# Fitting a nanobody to a DUF3630 family protein

A protein surface that mixes oily and charged groups poses a chemical problem. A binder gains by shielding rings and hydrocarbon from water, but it pays for every charge it buries without a partner. The target here, a bacterial DUF3630 family protein, offered such a surface, with tryptophans, valine and prolines lying among acidic side chains and an arginine. The binder was a nanobody of 113 residues.

Target sequence: MGVDHSQSIYLPMSYELVDEVLESWCSAHQLQVSTEYKGEPVRSIQIVGARHSKIQIWVDPVSPAGIVSVHLWDYHSQRKEFSGPVDDLNTLLEEAYQLATKWLDRPKGNR

Starting nanobody sequence: QVQLQESGGGLVQPGGSLRLSCAASGTDFDLFYMGWYRQAPGKERELVASIFPNGITIYAESVEGRFTISRDNVKNTLYLQMNSLKPEDTAMYYCRDPLRGSWGQGTQVTVSS

The predicted pose of the binder on its target:
Amino acid sequence: MGVDHSQSIYLPMSYELVDEVLESWCSAHQLQVSTEYKGEPVRSIQIVGARHSKIQIWVDPVSPAGIVSVHLWDYHSQRKEFSGPVDDLNTLLEEAYQLATKWLDRPKGNR
Amino acid sequence: QVQLQESGGGLVQPGGSLRLSCAASGTDFDLFYMGWYRQAPGKERELVASIFPNGITIYAESVEGRFTISRDNVKNTLYLQMNSLKPEDTAMYYCRDPLRGSWGQGTQVTVSS
Repeated sequence: MGVDHSQSIYLPMSYELVDEVLESWCSAHQLQVSTEYKGEPVRSIQIVGARHSKIQIWVDPVSPAGIVSVHLWDYHSQRKEFSGPVDDLNTLLEEAYQLATKWLDRPKGNR
Repeated sequence: QVQLQESGGGLVQPGGSLRLSCAASGTDFDLFYMGWYRQAPGKERELVASIFPNGITIYAESVEGRFTISRDNVKNTLYLQMNSLKPEDTAMYYCRDPLRGSWGQGTQVTVSS
């Protein structure tokens, strides 16, 4: 799927179904949504480990079919996507978090 | 590291159209969210449009219905089609990969009669 203008949609509620769950989940893990610009639509979280490793988690807008994707990236070559119905968002976030903690425990490759 | 190069700006009359391009280097172009931002004189940079890995797009209220963000994953290029341009769209436009990229030089769009 290359350039896809047909998937341009108005989603004024694209994060309303996400934000309550995400706020609770972030509070439980002592995390915060972090964006460079106030009001930026993406929901993105950075986790910094004890050895200065970093992991990024972000959540895409909910699709018209009600599917949400949670992305995990280690700022290098490792990334993973967790997708499912928005009602499962807390489970998807927890799966991403569990993998993130394993990635943060890895030794750095160029130490 | 992703390097980004904007192009396609120019001078246009109100009601006109322009298509901005952003050539990206690096890998996994379609796997990260990207956006177009603009900065008008005396104002802060603001988001214009975002495109996400699942293909969903989000627009600032001021450009909704007039601008279209898209990308070509073969050419690793992000686009902004700007229609029905207004003088208040005058700004320097930047593309950005917020997680991997830095700000580029931008491309100037000037809408004047």

All structures and effects described here came from structure prediction, not measurement, and may not reflect real binding. Residues are numbered sequentially along each chain, without an antibody numbering scheme.

In the starting model, the binder's three recognition loops, CDR1 to CDR3, all met the target. Binder Phe32 and Leu99 lay against target Trp58 and Trp73, CDR2 rested around target Asp60 and Pro61, and framework Tyr37 hydrogen-bonded to target Glu40. Each candidate carried one or two substitutions in the binder and was compared with the template, the best design up to that point.

## 1. Phe52Asn and Gly55Leu

Phe52Asn with Gly55Leu was worth a look, because the pair was predicted to impair binding severely. In CDR2, Phe52 had covered target Val42, Asp60 and Pro61, while Gly55 had no stable contact. The candidate could not be placed reliably on the target. Exchanging a ring for a small amide may have uncovered that patch, or leucine may have strained the loop. The starting design remained the template.

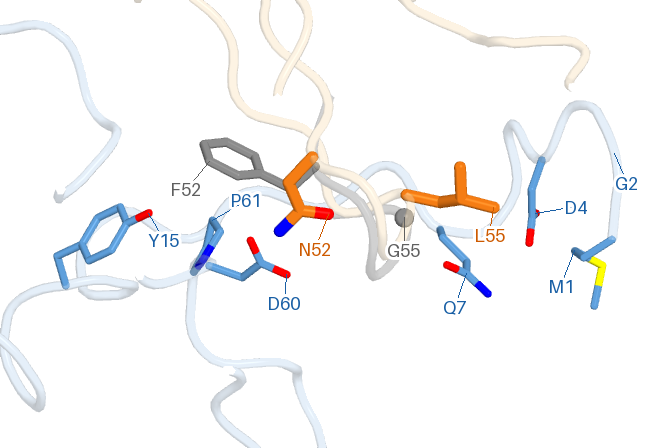
Phe52Asn and Gly55Leu are overlaid on the template's pose near target Tyr15, Asp60 and Pro61, with old side chains gray, new ones orange and target residues blue. Each close-up shows one of several predicted models, with close polar atoms joined by dashes; the text counts only contacts that most of the models share.

## 2. Ile58Ala and Arg96Pro

Once Ile58Ala and Arg96Pro were introduced, the modelled interaction weakened greatly. Ile58 in CDR2 had leaned on target Pro41, whereas Arg96 in CDR3 had no regular partner. No dependable complex emerged. Alanine offers less hydrophobic surface and proline restricts the backbone, so either could have been responsible.

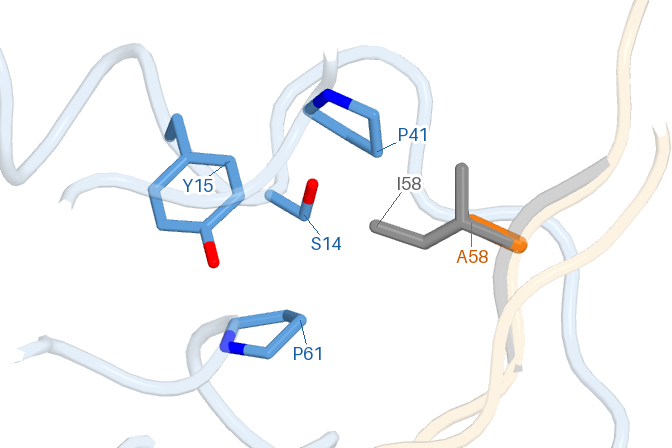
Ile58Ala is overlaid on the template's pose near target Tyr15, Pro41 and Pro61.

## 3. Gly55Arg

The predicted effect of Gly55Arg on affinity was strongly detrimental. The binding mode became uncertain, although the glycine had no lasting contact to lose. Glycine tolerates backbone angles and tight spaces that other residues do not, and the CDR2 turn may have depended on that.

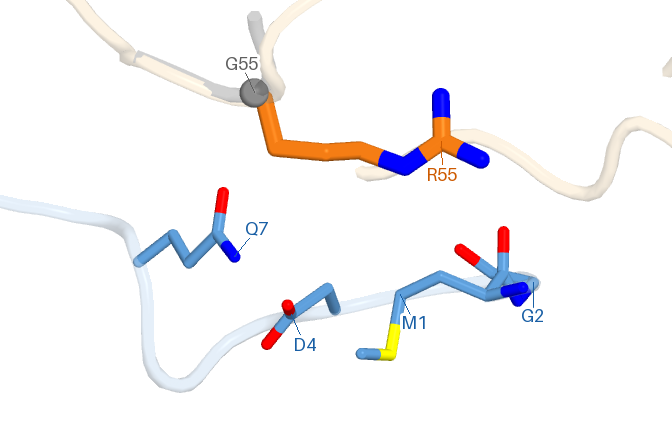
Gly55Arg is overlaid on the template's pose near target Met1, Gly2, Asp4 and Gln7.

## 4. Leu31Lys

Applied to the template, Leu31Lys heavily disfavored predicted binding. Leu31 in CDR1 had rested against target Arg79, and with lysine no convincing arrangement was found. Repulsion between two positive side chains was a plausible cause.

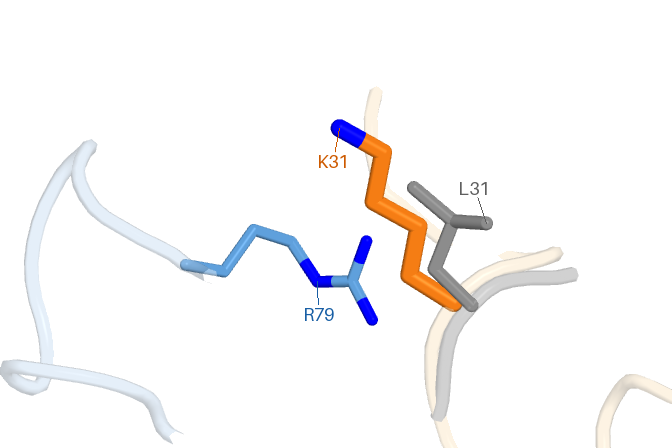
Leu31Lys is overlaid on the template's pose beside target Arg79.

## 5. Phe52Trp and Pro53Asp

Phe52Trp with Pro53Asp deserved attention, because computed binding fell sharply. Phe52 had covered target Val42, Asp60 and Pro61, and Pro53 had sat against target Asp60 and His71. The candidate lacked a trustworthy pose. The larger ring may not have fitted, or the new carboxylate may have repelled target Asp60.

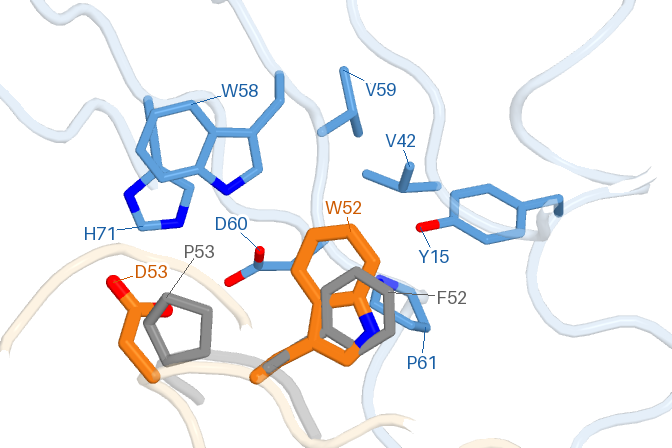
Phe52Trp and Pro53Asp are overlaid on the template's pose near target Val42, Asp60, Pro61 and His71.

## 6. Gly55Ser and Arg100Ser

With Gly55Ser and Arg100Ser in place, the predicted interaction became much weaker. Arg100 in CDR3 had lain against target Trp73, a ring that suits arginine's long, flat-tipped side chain. The new complex was too uncertain to interpret. Serine probably could not replace that contact, but the loss of Gly55 might also have been enough.

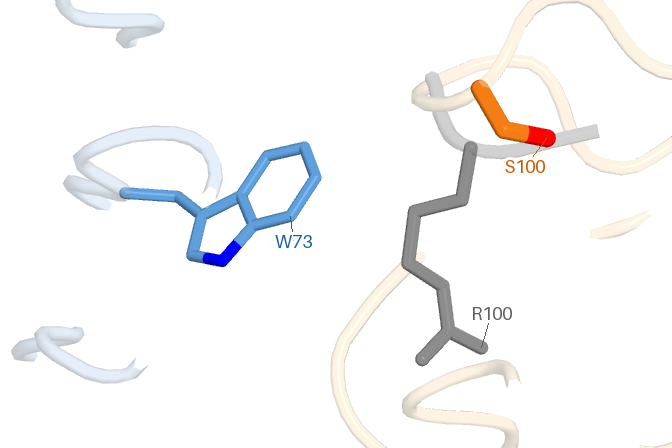
Arg100Ser is overlaid on the template's pose beside target Trp73.

## 7. Phe32Tyr and Gly55Arg

The expected effect of Phe32Tyr with Gly55Arg on affinity was very unfavorable. Phe32 in CDR1 had nestled against target Trp58 and Trp73, and the candidate had no well-defined pose. Since Gly55Arg alone had already caused a large predicted loss, this said little about adding a hydroxyl at position 32.

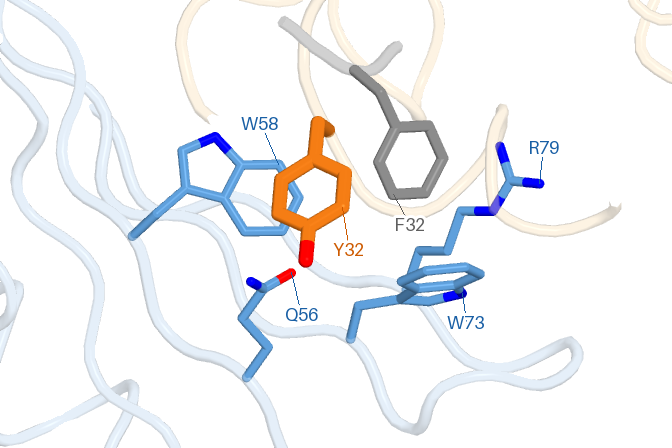
Phe32Tyr is shown with target Gln56, Trp58, Trp73 and Arg79.

## 8. Tyr33Phe and Arg100Val

Applied together, Tyr33Phe and Arg100Val strongly disfavored modelled binding. Tyr33 in CDR1 had touched target Val42 and Trp58, and Arg100 had touched target Trp73. Neither new side chain could be located with confidence. Phenylalanine kept the ring but removed a hydroxyl, while valine shortened the reach toward the tryptophan, and their effects could not be separated.

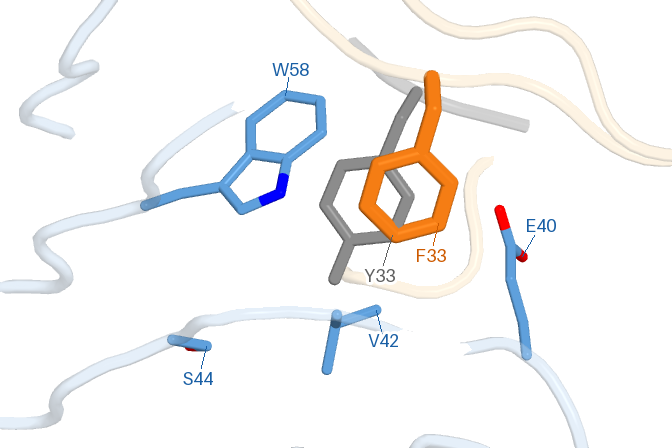
Tyr33Phe is shown with target Glu40, Val42, Ser44 and Trp58.

## 9. Ile58Glu

Ile58Glu merited a look, because it was predicted to impair binding greatly. Isoleucine had supplied a hydrocarbon partner for target Pro41, and with glutamate no reliable pose remained. A carboxylate is costly to strip of water beside a nonpolar ring. Together with the alanine candidate, this suggested that position 58 needed hydrophobic bulk.

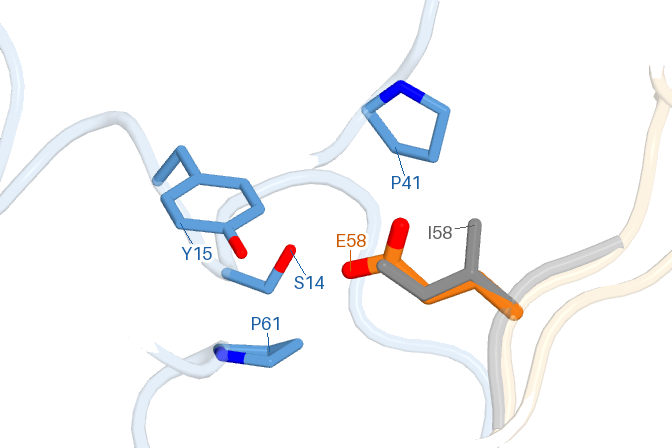
Ile58Glu is overlaid on the template's pose near target Tyr15, Pro41 and Pro61.

## 10. Tyr59Trp and Leu99Phe

Once Tyr59Trp and Leu99Phe were introduced, the predicted interaction strengthened. Tyr59 in CDR2 had made no consistent contact, but Trp59 lay against target Tyr10 and formed a backbone-to-backbone hydrogen bond with it. In CDR3, Phe99 kept leucine's contacts with target Gln56, Trp58 and Trp73 and added target Tyr37 and Val42. Its broad ring plausibly covered this aromatic patch more fully.

The binder also shifted. Its Tyr33 left target Trp58 and gained a hydrogen bond to target Glu40, while its Phe52 reached target Tyr15 and its Ile58 reached target Leu11. Neither substitution could be credited alone, and both were carried forward as the new template.

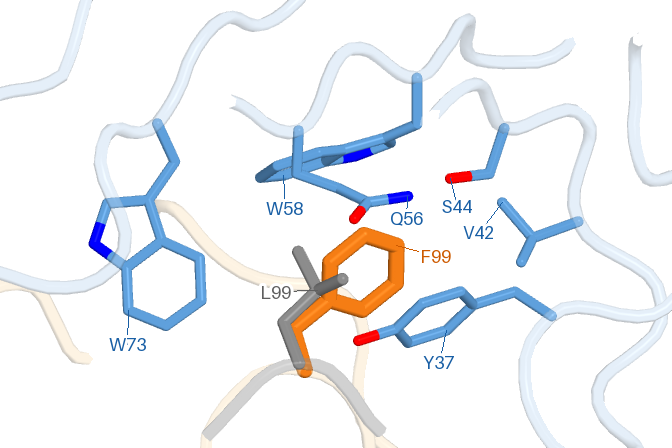
Leu99Phe is shown with target Tyr37, Val42, Gln56, Trp58 and Trp73.

## 11. Arg96Tyr and Arg100Gly

The computed effect of Arg96Tyr with Arg100Gly on affinity was severely detrimental. In the new template, Arg96 formed a salt bridge with target Glu40, and Arg100 still lay against target Trp73. The candidate could not be positioned dependably. Tyrosine lacks the charge for the first contact and glycine the side chain for the second, so either loss may have mattered.

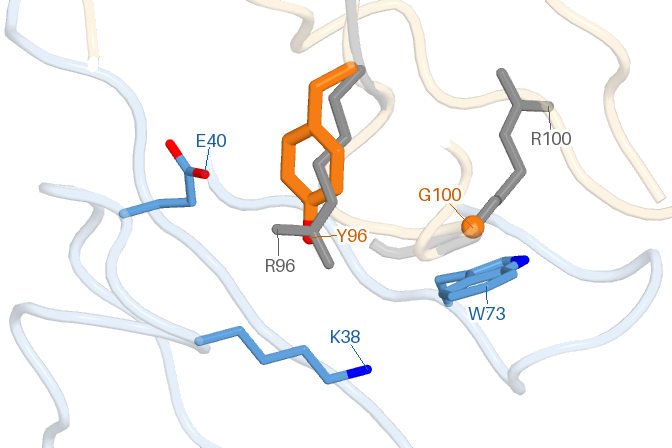
Arg96Tyr and Arg100Gly are overlaid on the template's pose near target Lys38, Glu40 and Trp73.

## 12. Leu31Ala

Applied to the template, Leu31Ala favored predicted binding. Alanine touched target Arg79 just as leucine had, so the contacts did not explain the gain. A small, neutral side chain may have left the arginine more room, which would also fit the poor result with long, positive lysine. Ala31 joined Trp59 and Phe99 in the template.

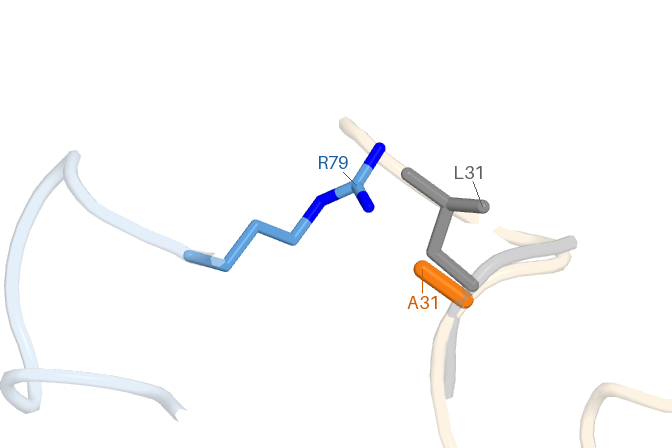
Leu31Ala is shown beside target Arg79.

## 13. Trp59Phe

Trp59Phe was instructive, because it barely moved predicted binding. Phenylalanine kept the backbone hydrogen bond to target Tyr10 but no longer packed against that residue. Binder Ile58 also lost target Ile9 and Leu11, and binder Ala60 lost target Gln7. These contacts apparently contributed little, and the template kept Trp59.

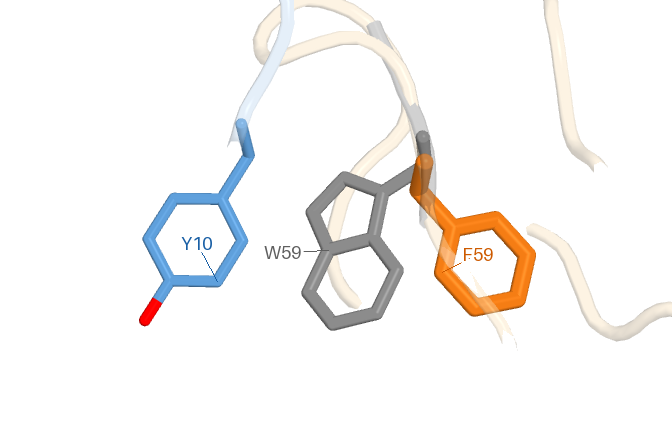
Trp59Phe is shown beside target Tyr10.

## 14. Asp28Tyr and Pro53Ile

After Asp28Tyr and Pro53Ile were introduced, the modelled interaction weakened drastically. Asp28 in CDR1 had formed a salt bridge with target Arg79, and Pro53 had met target Asp60 and His71. No credible pose was obtained. Losing the charge pair or losing proline's compact, rigid shape could each have accounted for this.

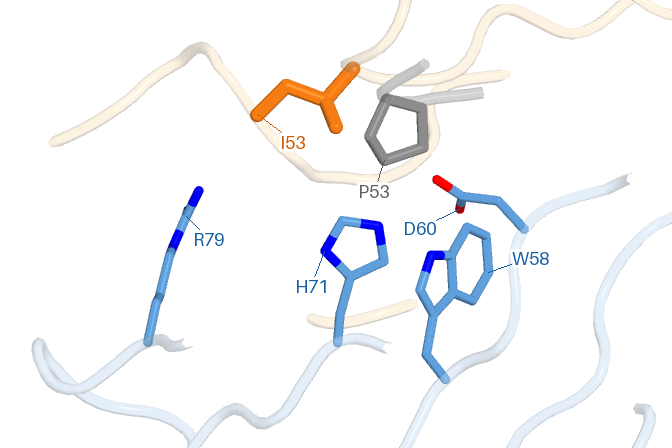
Pro53Ile is shown with target Trp58, Asp60, His71 and Arg79.

## 15. Trp59Leu

No real effect on affinity was expected from Trp59Leu. Leucine made no persistent contact, giving up both the packing and the hydrogen bond with target Tyr10. Binder Ile58 lost target Ile9, binder Ala60 lost target Gln7, and binder Glu61 lost a backbone hydrogen bond to target Ser8.

The template was unchanged. Tolerance of both phenylalanine and leucine suggested that this edge of the interface was secondary. It also hinted that Phe99 had driven the earlier paired gain, although Leu99Phe was never tested alone.

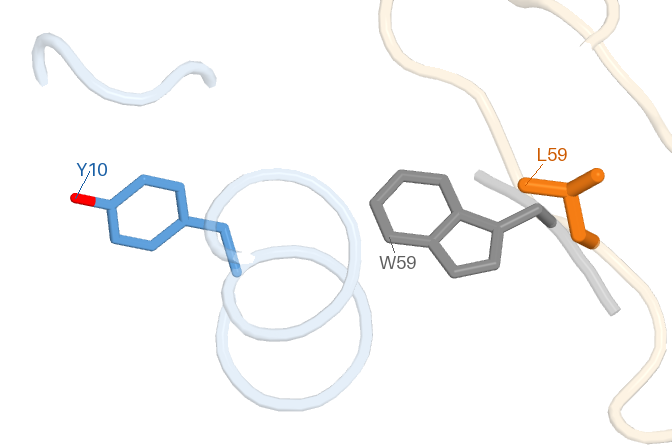
Trp59Leu is shown beside target Tyr10.

## 16. Phe32Pro

Applied to the template, Phe32Pro strongly disfavored computed binding. Phe32 had spanned target Trp58, Trp73 and Arg79, and without it the pose became unreliable. Proline removed the aromatic face and may also have distorted CDR1, so the result did not isolate the ring's contribution.

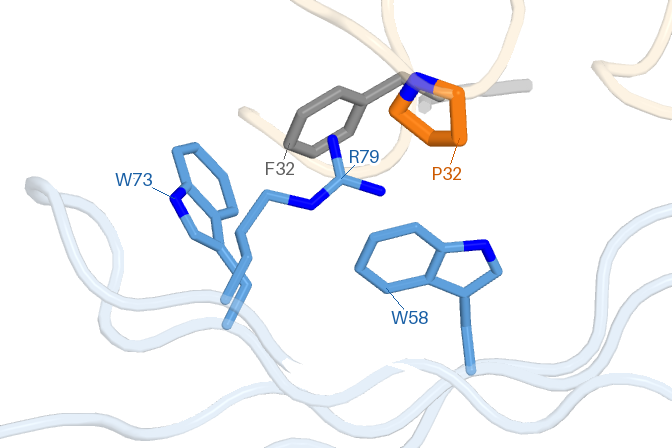
Phe32Pro is shown with target Trp58, Trp73 and Arg79.

## 17. Asp28Glu and Phe32Ile

Asp28Glu with Phe32Ile was worth examining, because predicted binding dropped steeply. No secure placement was found, although both substitutions preserved broad chemical character. Glutamate's extra carbon may have misaligned the salt bridge to target Arg79, or branched isoleucine may have fitted the two target tryptophans less well than a flat ring.

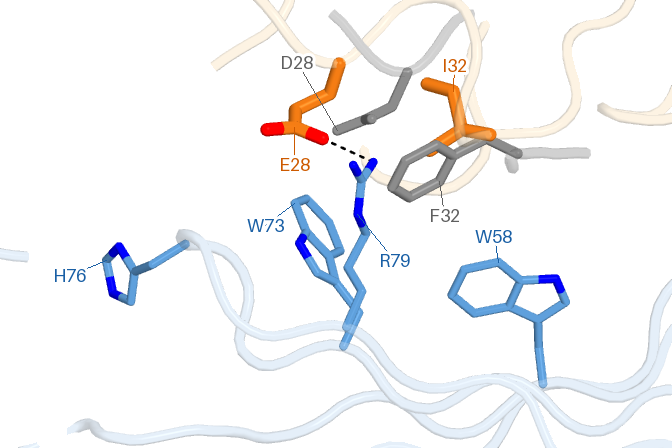
Phe32Ile and Asp28Glu are shown with target Trp58, Trp73, His76 and Arg79.

## 18. Phe32Val and Phe52Ile

Once Phe32Val and Phe52Ile were introduced, the expected interaction weakened greatly. Phe32 had covered target Trp58, Trp73 and Arg79, while Phe52 had covered target Tyr15, Val42, Asp60 and Pro61. The candidate's position on the target was unresolved. Both replacements were nonpolar, suggesting that size and shape mattered at one or both positions.

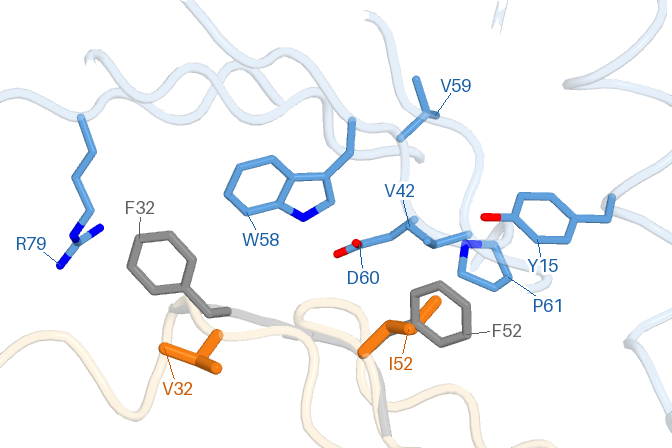
Phe32Val and Phe52Ile are overlaid on the template's pose near target Tyr15, Val42, Trp58, Pro61 and Arg79.

## 19. Tyr33Leu and Phe99Asn

The predicted effect of Tyr33Leu with Phe99Asn on affinity was highly detrimental. Leu33 lost tyrosine's hydrogen bond to target Glu40 and only grazed target Pro41 and Val42. Asn99 hydrogen-bonded to target Gln56 and still touched target Trp58, but gave up phenylalanine's contacts with target Val42, Ser44 and Trp73.

The pose shifted, bringing binder Phe52 to target Pro41 and binder Trp59 to target Ser8. However, Phe52 left target Val42, and binder Asn54 let go of target Asp60. The new hydrogen bonds apparently could not make up for what was lost with the two aromatic side chains, and the template stood.

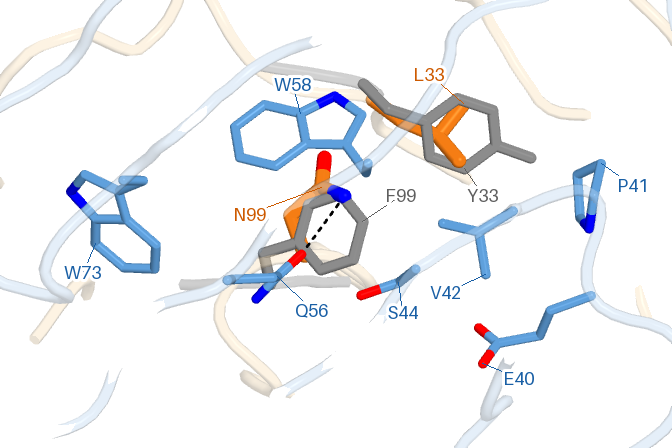
Phe99Asn and Tyr33Leu are shown with target Glu40, Val42, Gln56, Trp58 and Trp73.

## What the target wanted from a binder

The best design was the template from candidate 12, carrying Leu31Ala, Tyr59Trp and Leu99Phe. It was predicted to bind far better than the start, though its modelled interface was only moderately certain.

Final nanobody sequence: QVQLQESGGGLVQPGGSLRLSCAASGTDFDAFYMGWYRQAPGKERELVASIFPNGITIWAESVEGRFTISRDNVKNTLYLQMNSLKPEDTAMYYCRDPFRGSWGQGTQVTVSS

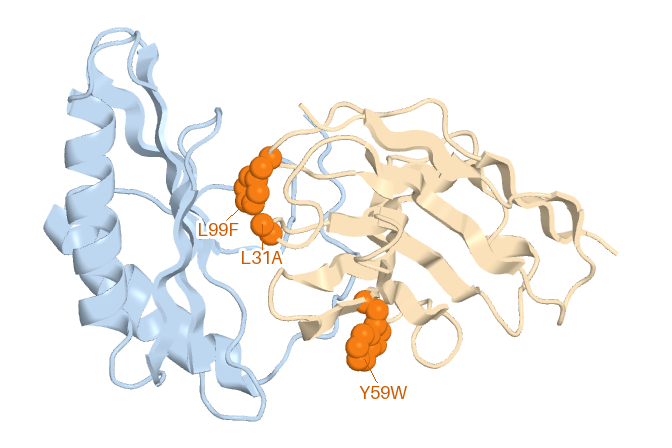
The final complex shows the target in pale blue, the binder in pale orange and the side chains that differ from the start as orange spheres.

The predictions favored aromatic cover for target Trp58 and Trp73, supplied by binder Phe32 and Phe99, with Arg100 alongside Trp73. Around target Pro41, Val42 and Pro61, they favored binder Tyr33, Phe52 and a hydrophobic Ile58. In the binder's CDR2 turn, they favored keeping Pro53 and Gly55.

Target charges had polar partners in the best model. Target Glu40 was hydrogen-bonded by binder Tyr33 and Tyr37, and target Asp60 by the backbone of binder Asn54. Target Arg79 paired with binder Asp28, and the predictions preferred small, neutral alanine beside it at binder position 31. Binder position 59 was more forgiving, accepting tryptophan, phenylalanine or leucine.

Single substitutions argued most directly against lysine at binder position 31, proline at 32, arginine at 55 and glutamate at 58. Paired substitutions gave less specific evidence, but on balance the predictions also disfavored shrinking the central aromatic side chains, replacing Asp28 or removing the CDR3 arginines.